User: What is the target?

Expert: It is a DUF1492 domain-containing protein, possibly just one domain of it. The site is mostly helical, with nonpolar side chains flanked by charged ones.

User: Here is the target sequence: MDIRAKNYLQEVRELYLAAEQDEEVAQGYLLLAEKCKLKKYMELLEKARDKADQSAAVYNQRKQIVIEQIKELKYSVFVHVLMGIYVDFKMLKEIAYDEHISYQEVRGMHEPALKCFEEFHSDALDEWERGRH

And the starting 72-residue minibinder: MMSVKEILKRLLKFVKGRRNRKARRYYRKLEDRVGGEDNEEFRVLVQILLGSIDAERWKMADMFLEILEEMD

Structure prediction before any mutation:
């Protein structure tokens, strides 16, 4: 079953990875500019730094929106499971350890937590889907 | 005779693909060729690219290879 909430929440990871890649490029140009001392590499560094800062800002803005949306859910265990998976990128075993419940309990809560998110935030999901076309 | 750029391109491909035996062959080819380069910018880029490969920073390595390819 494809759950709309899963796709919506997974964009946080996609934005994180894009921001991480843009930061790696900026760090590469920083290293190159430090070693080569050429104006062209300083200019490329400026552009790469700006792009990386923009990507980080987009990621952080989406992350904060998602954190607030997850925290509005009724059941604290659903909040902790979704935060662990989609915001903190934790493995289920790590979430189980942190929450003092079994791995199987965490695994079994994932889909119900997503459905809870989907029902509570259906307007946000509808708006997000319209922006995707 | 392969150019240094062609050697680096194949090296990056084989290291990413975990083709260690092939990668070692191209490392050896590279050792013979880089020591003769007069262009300091070229040598720095090759060294940084090799460092990126060792660190498994693939996006950075791809970026440096693109810069090297445009120098000719």
């Amino acid at each position: 079953m494809d759950i709309r909430a899963k796709n919506y929440l997974q964009e946080v990871r996609e934005l994180y990875l894009a921001a991480e890649q843009d930061e790696e490029v900026a760090q590469g140009y920083l290293l190159l500019a430090e070693k080569c001392k050429l104006k062209k590499y300083m200019e490329l560094l400026e552009k790469a730094r700006d792009k990386a800062d923009q990507s980080a800002a987009v990621y952080n803005q989406r992350k904060q929106i998602v954190i607030e949306q997850i925290k509005e859910l009724k059941y604290s265990v659903f909040v902790h499971v979704l935060m662990g998976i989609y915001v903190d990128f934790k493995m289920l075993k790590e979430i189980a350890y942190d929450e003092h419940i079994s791995y199987q309990e965490v695994r079994g809560m994932h889909e119900p937590a997503l459905k809870c998110f989907e029902e509570f935030h259906s307007d946000a999901l509808d708006e997000w889907e319209r922006g995707r076309h | 005779m392969m150019s240094v750029k062609e050697i680096l391109k194949r090296l990056l491909k084989f290291v990413k693909g975990r083709r260690n035996r092939k990668a070692r062959r191209y490392y050896r080819k590279l050792e013979d060729r880089v020591g003769g380069e007069d262009n300091e910018e070229f040598r720095v880029l090759v060294q940084i690219l090799l460092g990126s490969i060792d660190a498994e920073r693939w996006k950075m390595a791809d970026m440096f290879l693109e810069i090297l390819e445009e120098m000719d």

How are the variants judged?

Expert: Each is compared with the working design, the best so far. All structures and outcomes here are computed predictions, not measurements.

User: Does the variant with E41A, K59A and M60E hold the target more tightly?

Expert: Seemingly not; its predicted grip loosens greatly. In the starting binder, Glu41 on helix 3 pairs with the target's Lys40 and hydrogen-bonds to Tyr41, while Lys59 and Met60 on helix 4 rest against the target's Glu24. The variant has no reliable pose. Lost contacts and a new acid near Glu24 may both contribute.

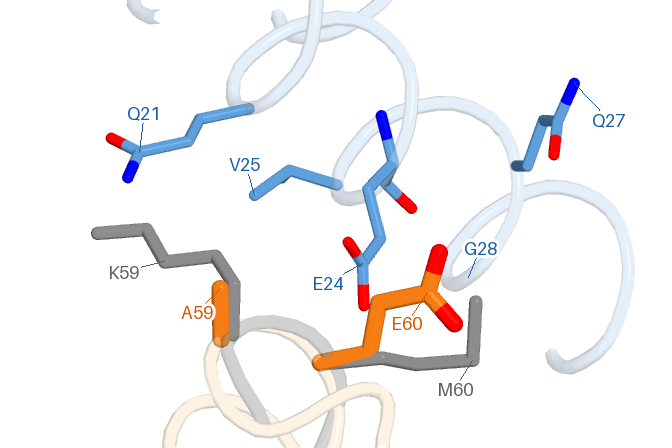
M60E and K59A overlaid on the earlier pose near target Glu24, Val25 and Gly28, with old side chains gray, new ones orange and target residues blue. Each close-up shows one of several predicted models, with close polar atoms joined by dashes; the description keeps to bonds found in a majority of the models.

User: Do E40Q and A55R make this a better binder?

Expert: Yes, they are predicted to. Neither helix 3 position had a steady contact. Now Gln40 hydrogen-bonds to the backbone of target Lys35, and Arg55 forms a salt bridge with target Glu24. Either could explain the gain, which comes despite binder Met60 losing some contacts. Both join the working design.

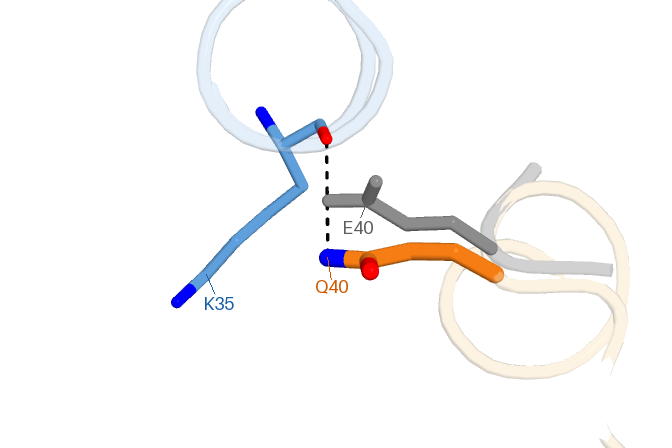
E40Q beside target Lys35, with the old binder overlaid on the new pose.

User: Do Q40A and E41K weaken or strengthen the grip?

Expert: They weaken it sharply in the prediction, leaving no dependable pose. Alanine cannot make Gln40's hydrogen bond, and lysine puts a positive charge where Glu41 paired with the target's Lys40. Repulsion is plausible, though not isolated.

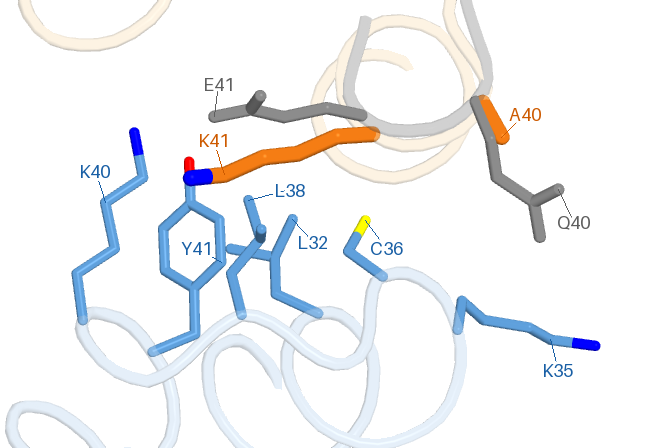
E41K and Q40A overlaid on the earlier pose near target Lys35, Lys40 and Tyr41.

User: Would I48W and R57H hurt how the binder sticks?

Expert: Yes, they are predicted to hurt badly, and the pose becomes uncertain. Ile48 on helix 3 fits against the target's Gly28, Leu31 and Leu32, where tryptophan may be too bulky. Histidine probably also gives up the salt bridges from the binder's loop residue Arg57 to target Glu20 and Glu24.

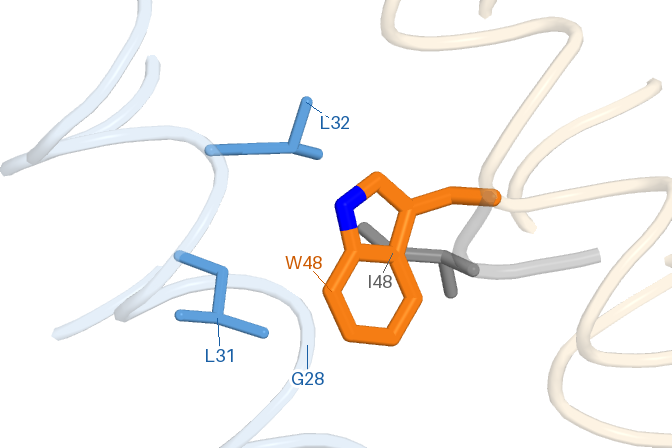
I48W near target Gly28, Leu31 and Leu32.

User: With I48L and F64K, should we expect improvement?

Expert: No, expect a steep decline, with no trustworthy pose. Phe64 on helix 4 covers the target's Gly28, Tyr29 and Leu32, and burying lysine's charge there is likely costly. Leucine keeps position 48 nonpolar, but its different branching may matter too.

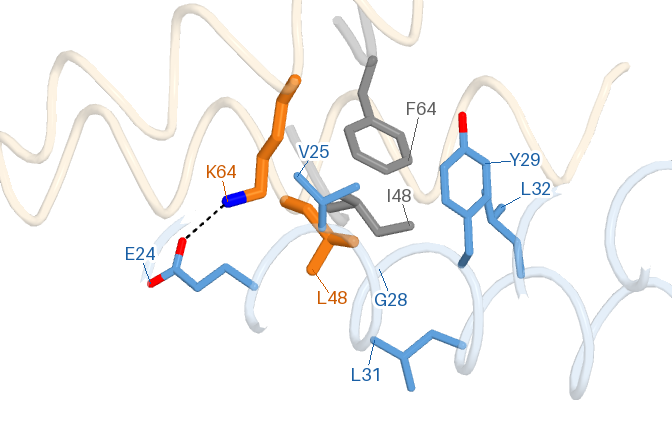
I48L and F64K near target Gly28, Tyr29, Leu31 and Leu32.

User: After N39E, L49V and R57N, how does the binder compare with the working design?

Expert: It is predicted to bind comparably, so nothing is carried forward. Binder positions 39 and 49 have no steady contact before or after. Asn57 trades arginine's salt bridges for hydrogen bonds to target Gln21 and Glu24.

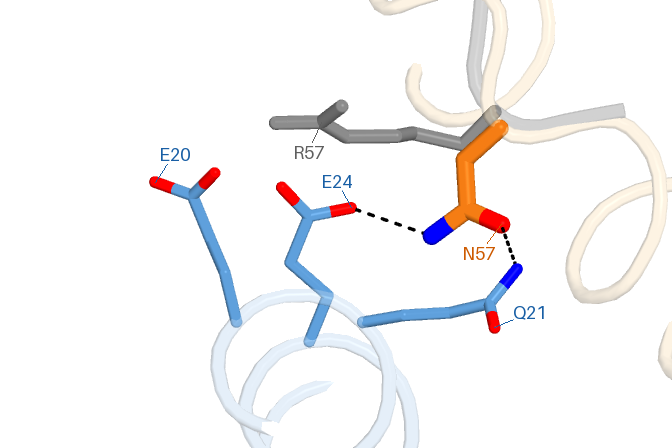
R57N near target Glu20, Gln21 and Glu24.

User: Does the variant with S3E, G17A and I67H hold on more tightly?

Expert: Seemingly yes, by prediction, and it becomes the working design. Ile67 on helix 4 merely touched the target's Tyr29; histidine keeps that contact and adds a hydrogen bond. The other substitutions lie on helix 1, away from the target, but alanine may steady that helix, so the credit cannot be assigned.

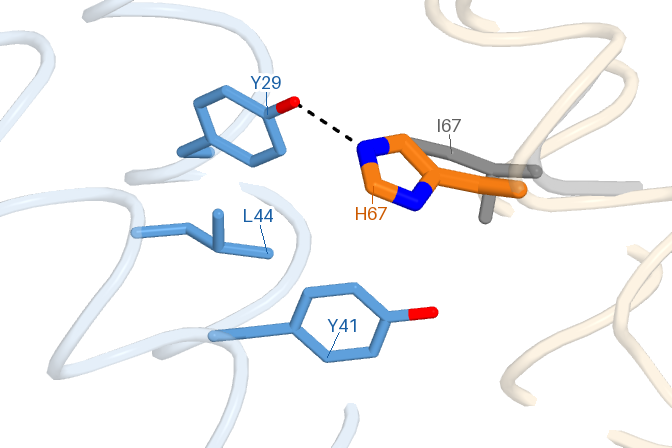
I67H near target Tyr29, Tyr41 and Leu44.

User: Does F64T make it a better binder?

Expert: No, a worse one in the model. Phe64 spanned the target's Val25, Gly28, Tyr29 and Leu32, and threonine keeps no steady contact. The binder also loses Arg55's salt bridge, while gaining backbone hydrogen bonds to target Glu24. Glycine has no side chain, so it probably leaves a hollow that a large nonpolar ring fills well.

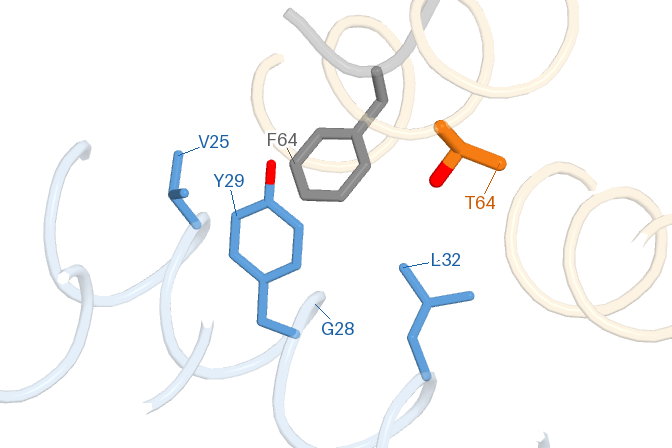
F64T near target Val25, Gly28, Tyr29 and Leu32.

User: Do K29E, D54K and M60R weaken or strengthen the grip?

Expert: They weaken the predicted grip greatly, and no convincing pose emerges. Only Met60 had steady contacts, with target Glu24 and Val25. Arginine may suit that partly nonpolar spot poorly, though the charge reversals could also disturb the binder.

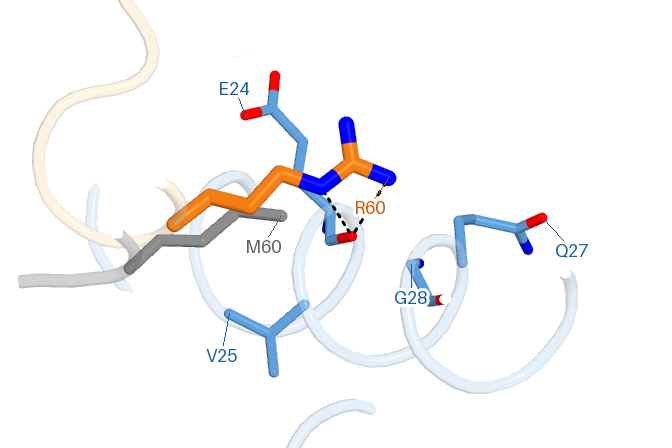
M60R near target Glu24, Val25, Gln27 and Gly28.

User: Would L45A, R57N and H67E hurt?

Expert: No, the prediction shows no real effect, and the working design stays. On helix 3, Ala45 only grazes the target's Leu32, which Leu45 lay against. Asn57 again hydrogen-bonds to target Gln21 and Glu24, and Glu67 preserves the hydrogen bond to target Tyr29. Gains and losses may cancel.

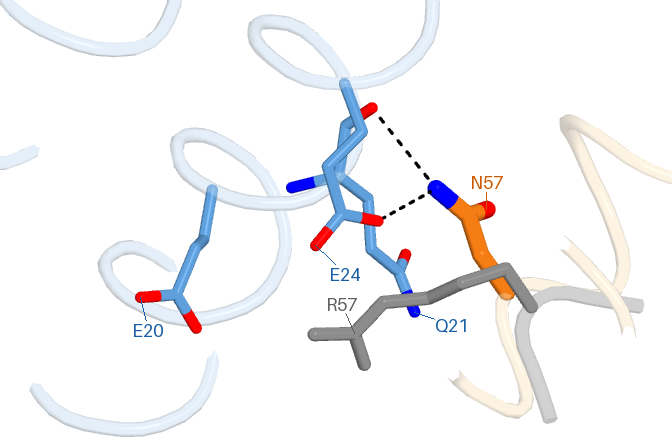
R57N beside target Glu20, Gln21 and Glu24.

User: If we introduce H67R, should the binder improve?

Expert: No, expect no meaningful change, so His67 stays. Arginine likewise touches and hydrogen-bonds to the target's Tyr29. Since glutamate does so too, that bond seems to need no particular charge.

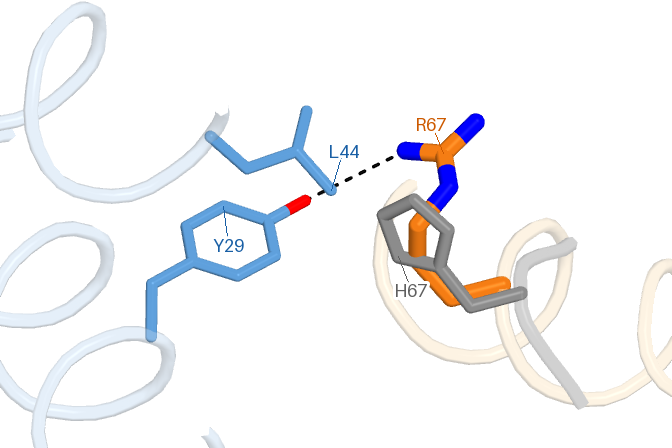
H67R near target Tyr29 and Leu44.

User: How does R57N alone compare with the working design?

Expert: It is predicted to bind better, and is carried forward. Arginine's salt bridges to target Glu20 and Glu24 go, but the shorter asparagine nestles against Gln21, hydrogen-bonding to its backbone and to Glu24. The binder's Arg55 now also leans on target Glu24, and its Lys59 pairs with target Asp22. The accompanying substitutions may have masked this benefit earlier.

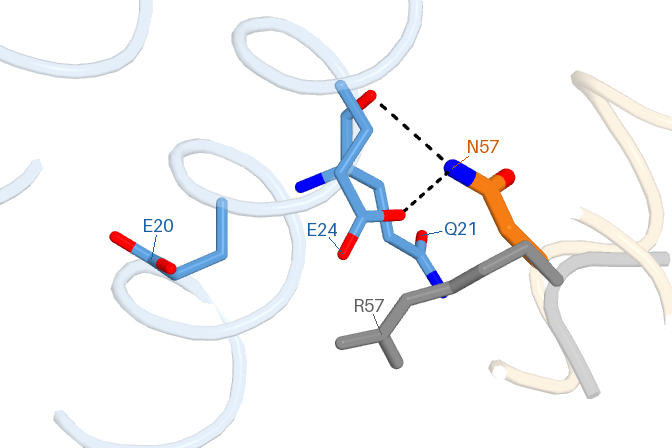
R57N with target Glu20, Gln21 and Glu24.

User: Does the variant with L45Y, N57H and M60W hold on more tightly?

Expert: Seemingly not; its modelled grip is far looser, with no settled pose. Larger rings replace the side chains that met the target's Leu32, Gln21 and Val25, respectively. Crowding is a reasonable guess, but its source is unclear.

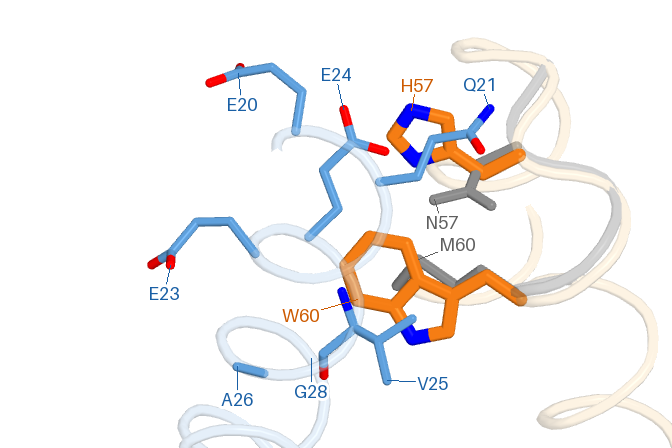
M60W and N57H overlaid on the earlier pose near target Gln21, Glu24 and Val25.

User: Do V44A, R55A and M60R make a better binder?

Expert: No, a far worse one by prediction. On helix 3, Ala44 keeps valine's contact with target Lys35 but loses Leu31 and Leu32, and Ala55 gives up the salt bridge to target Glu24. The binder's Asn57 also leaves target Gln21. Arg60 hydrogen-bonds to the backbone of target Glu24, apparently too little compensation.

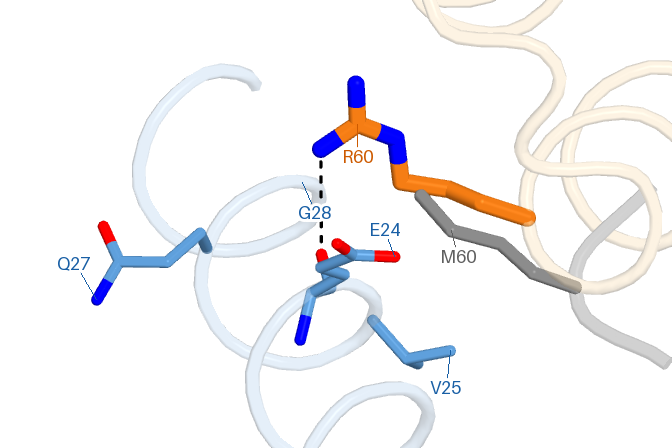
M60R beside target Glu24, Val25 and Gly28.

User: Do K29G, L45I and M63I weaken or strengthen the grip?

Expert: Neither; the predicted grip is essentially unchanged, and they are not kept. Binder position 29 has no steady contact, and Ile45 still meets target Leu32. On helix 4, Ile63 retains methionine's contact with target Val25 but not Tyr29. Similar nonpolar side chains seem tolerated here.

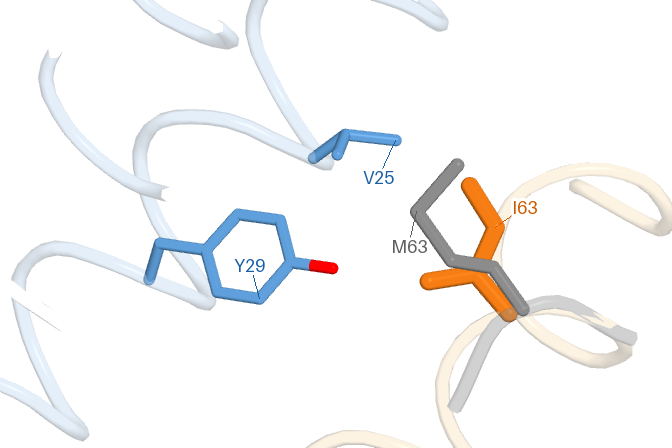
M63I near target Val25 and Tyr29.

User: Would L45A, R55K and K59Y hurt?

Expert: Yes, they are predicted to hurt greatly. Ala45 hardly reaches target Leu32, Lys55 touches target Glu24 without arginine's salt bridge, and Tyr59 rests on target Val25 instead of pairing with Asp22. The binder's His67 also shifts from target Tyr29 to Tyr41. L45A appeared in a neutral variant earlier, so suspicion leans toward the other substitutions, without proof.

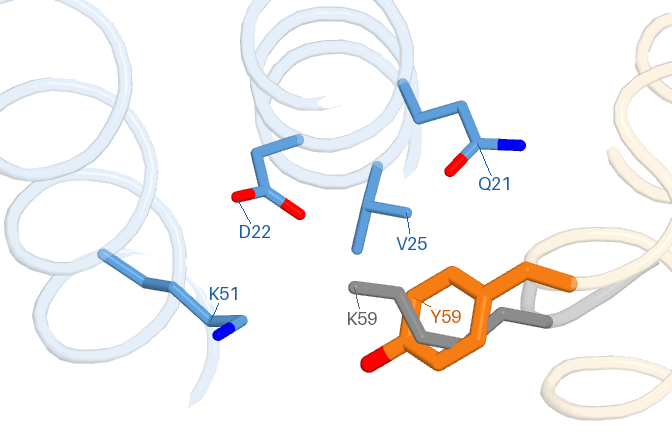
K59Y near target Asp22, Val25 and Lys51.

User: If we introduce M71L, should we expect improvement?

Expert: No, expect no meaningful change, so it is not kept. Neither side chain at this binder loop position steadily touches the target. Binder Lys59 loses its salt bridge to target Asp22, which suggests that pairing is dispensable.

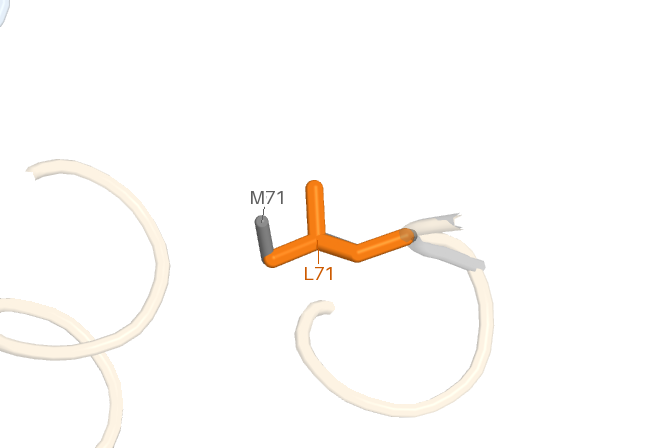
M71L, with no target residue close enough to be drawn.

User: Which design is best overall?

Expert: The one carrying S3E, G17A, E40Q, A55R, R57N and I67H. It is predicted to bind far better than the start, with a confidently modelled interface.

Its sequence is: MMEVKEILKRLLKFVKARRNRKARRYYRKLEDRVGGEDNQEFRVLVQILLGSIDRENWKMADMFLEHLEEMD

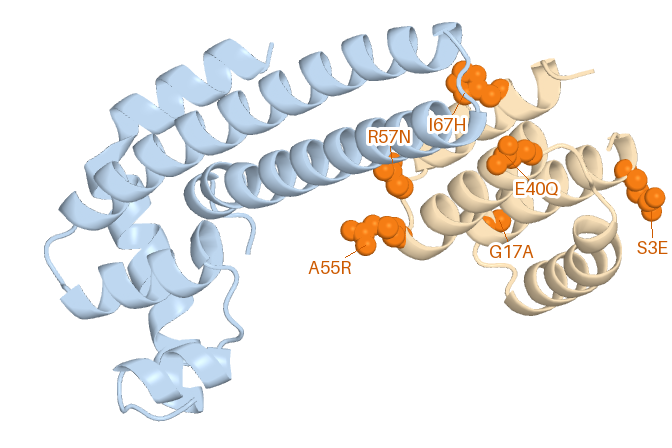
The final complex, with the target pale blue, the binder pale orange and side chains that differ from the start as orange spheres.

User: What does this target want from a binder?

Expert: The predictions favor a nonpolar center, with binder Val44, Ile48 and Phe64 covering the target's Gly28, Leu31 and Leu32, and Met60 against its Val25. The evidence is clearest for a large nonpolar side chain at 64. Positions 45 and 63 appear more forgiving.

Around that center, they favor polar partners: a short amide at binder position 57 for target Gln21 and Glu24, arginine at 55 for Glu24, glutamate at 41 for Lys40 and Tyr41, glutamine at 40 beside Lys35, and a hydrogen-bonding side chain at 67 for Tyr29. Of these, only Asn57 shows a gain in isolation.

They argue against shrinking Phe64 to a small polar residue. More tentatively, since these substitutions came in groups, they disfavor charge at 60 or 64, tryptophan at 48 or 60, trimming Val44, and removing Glu41 or Arg55.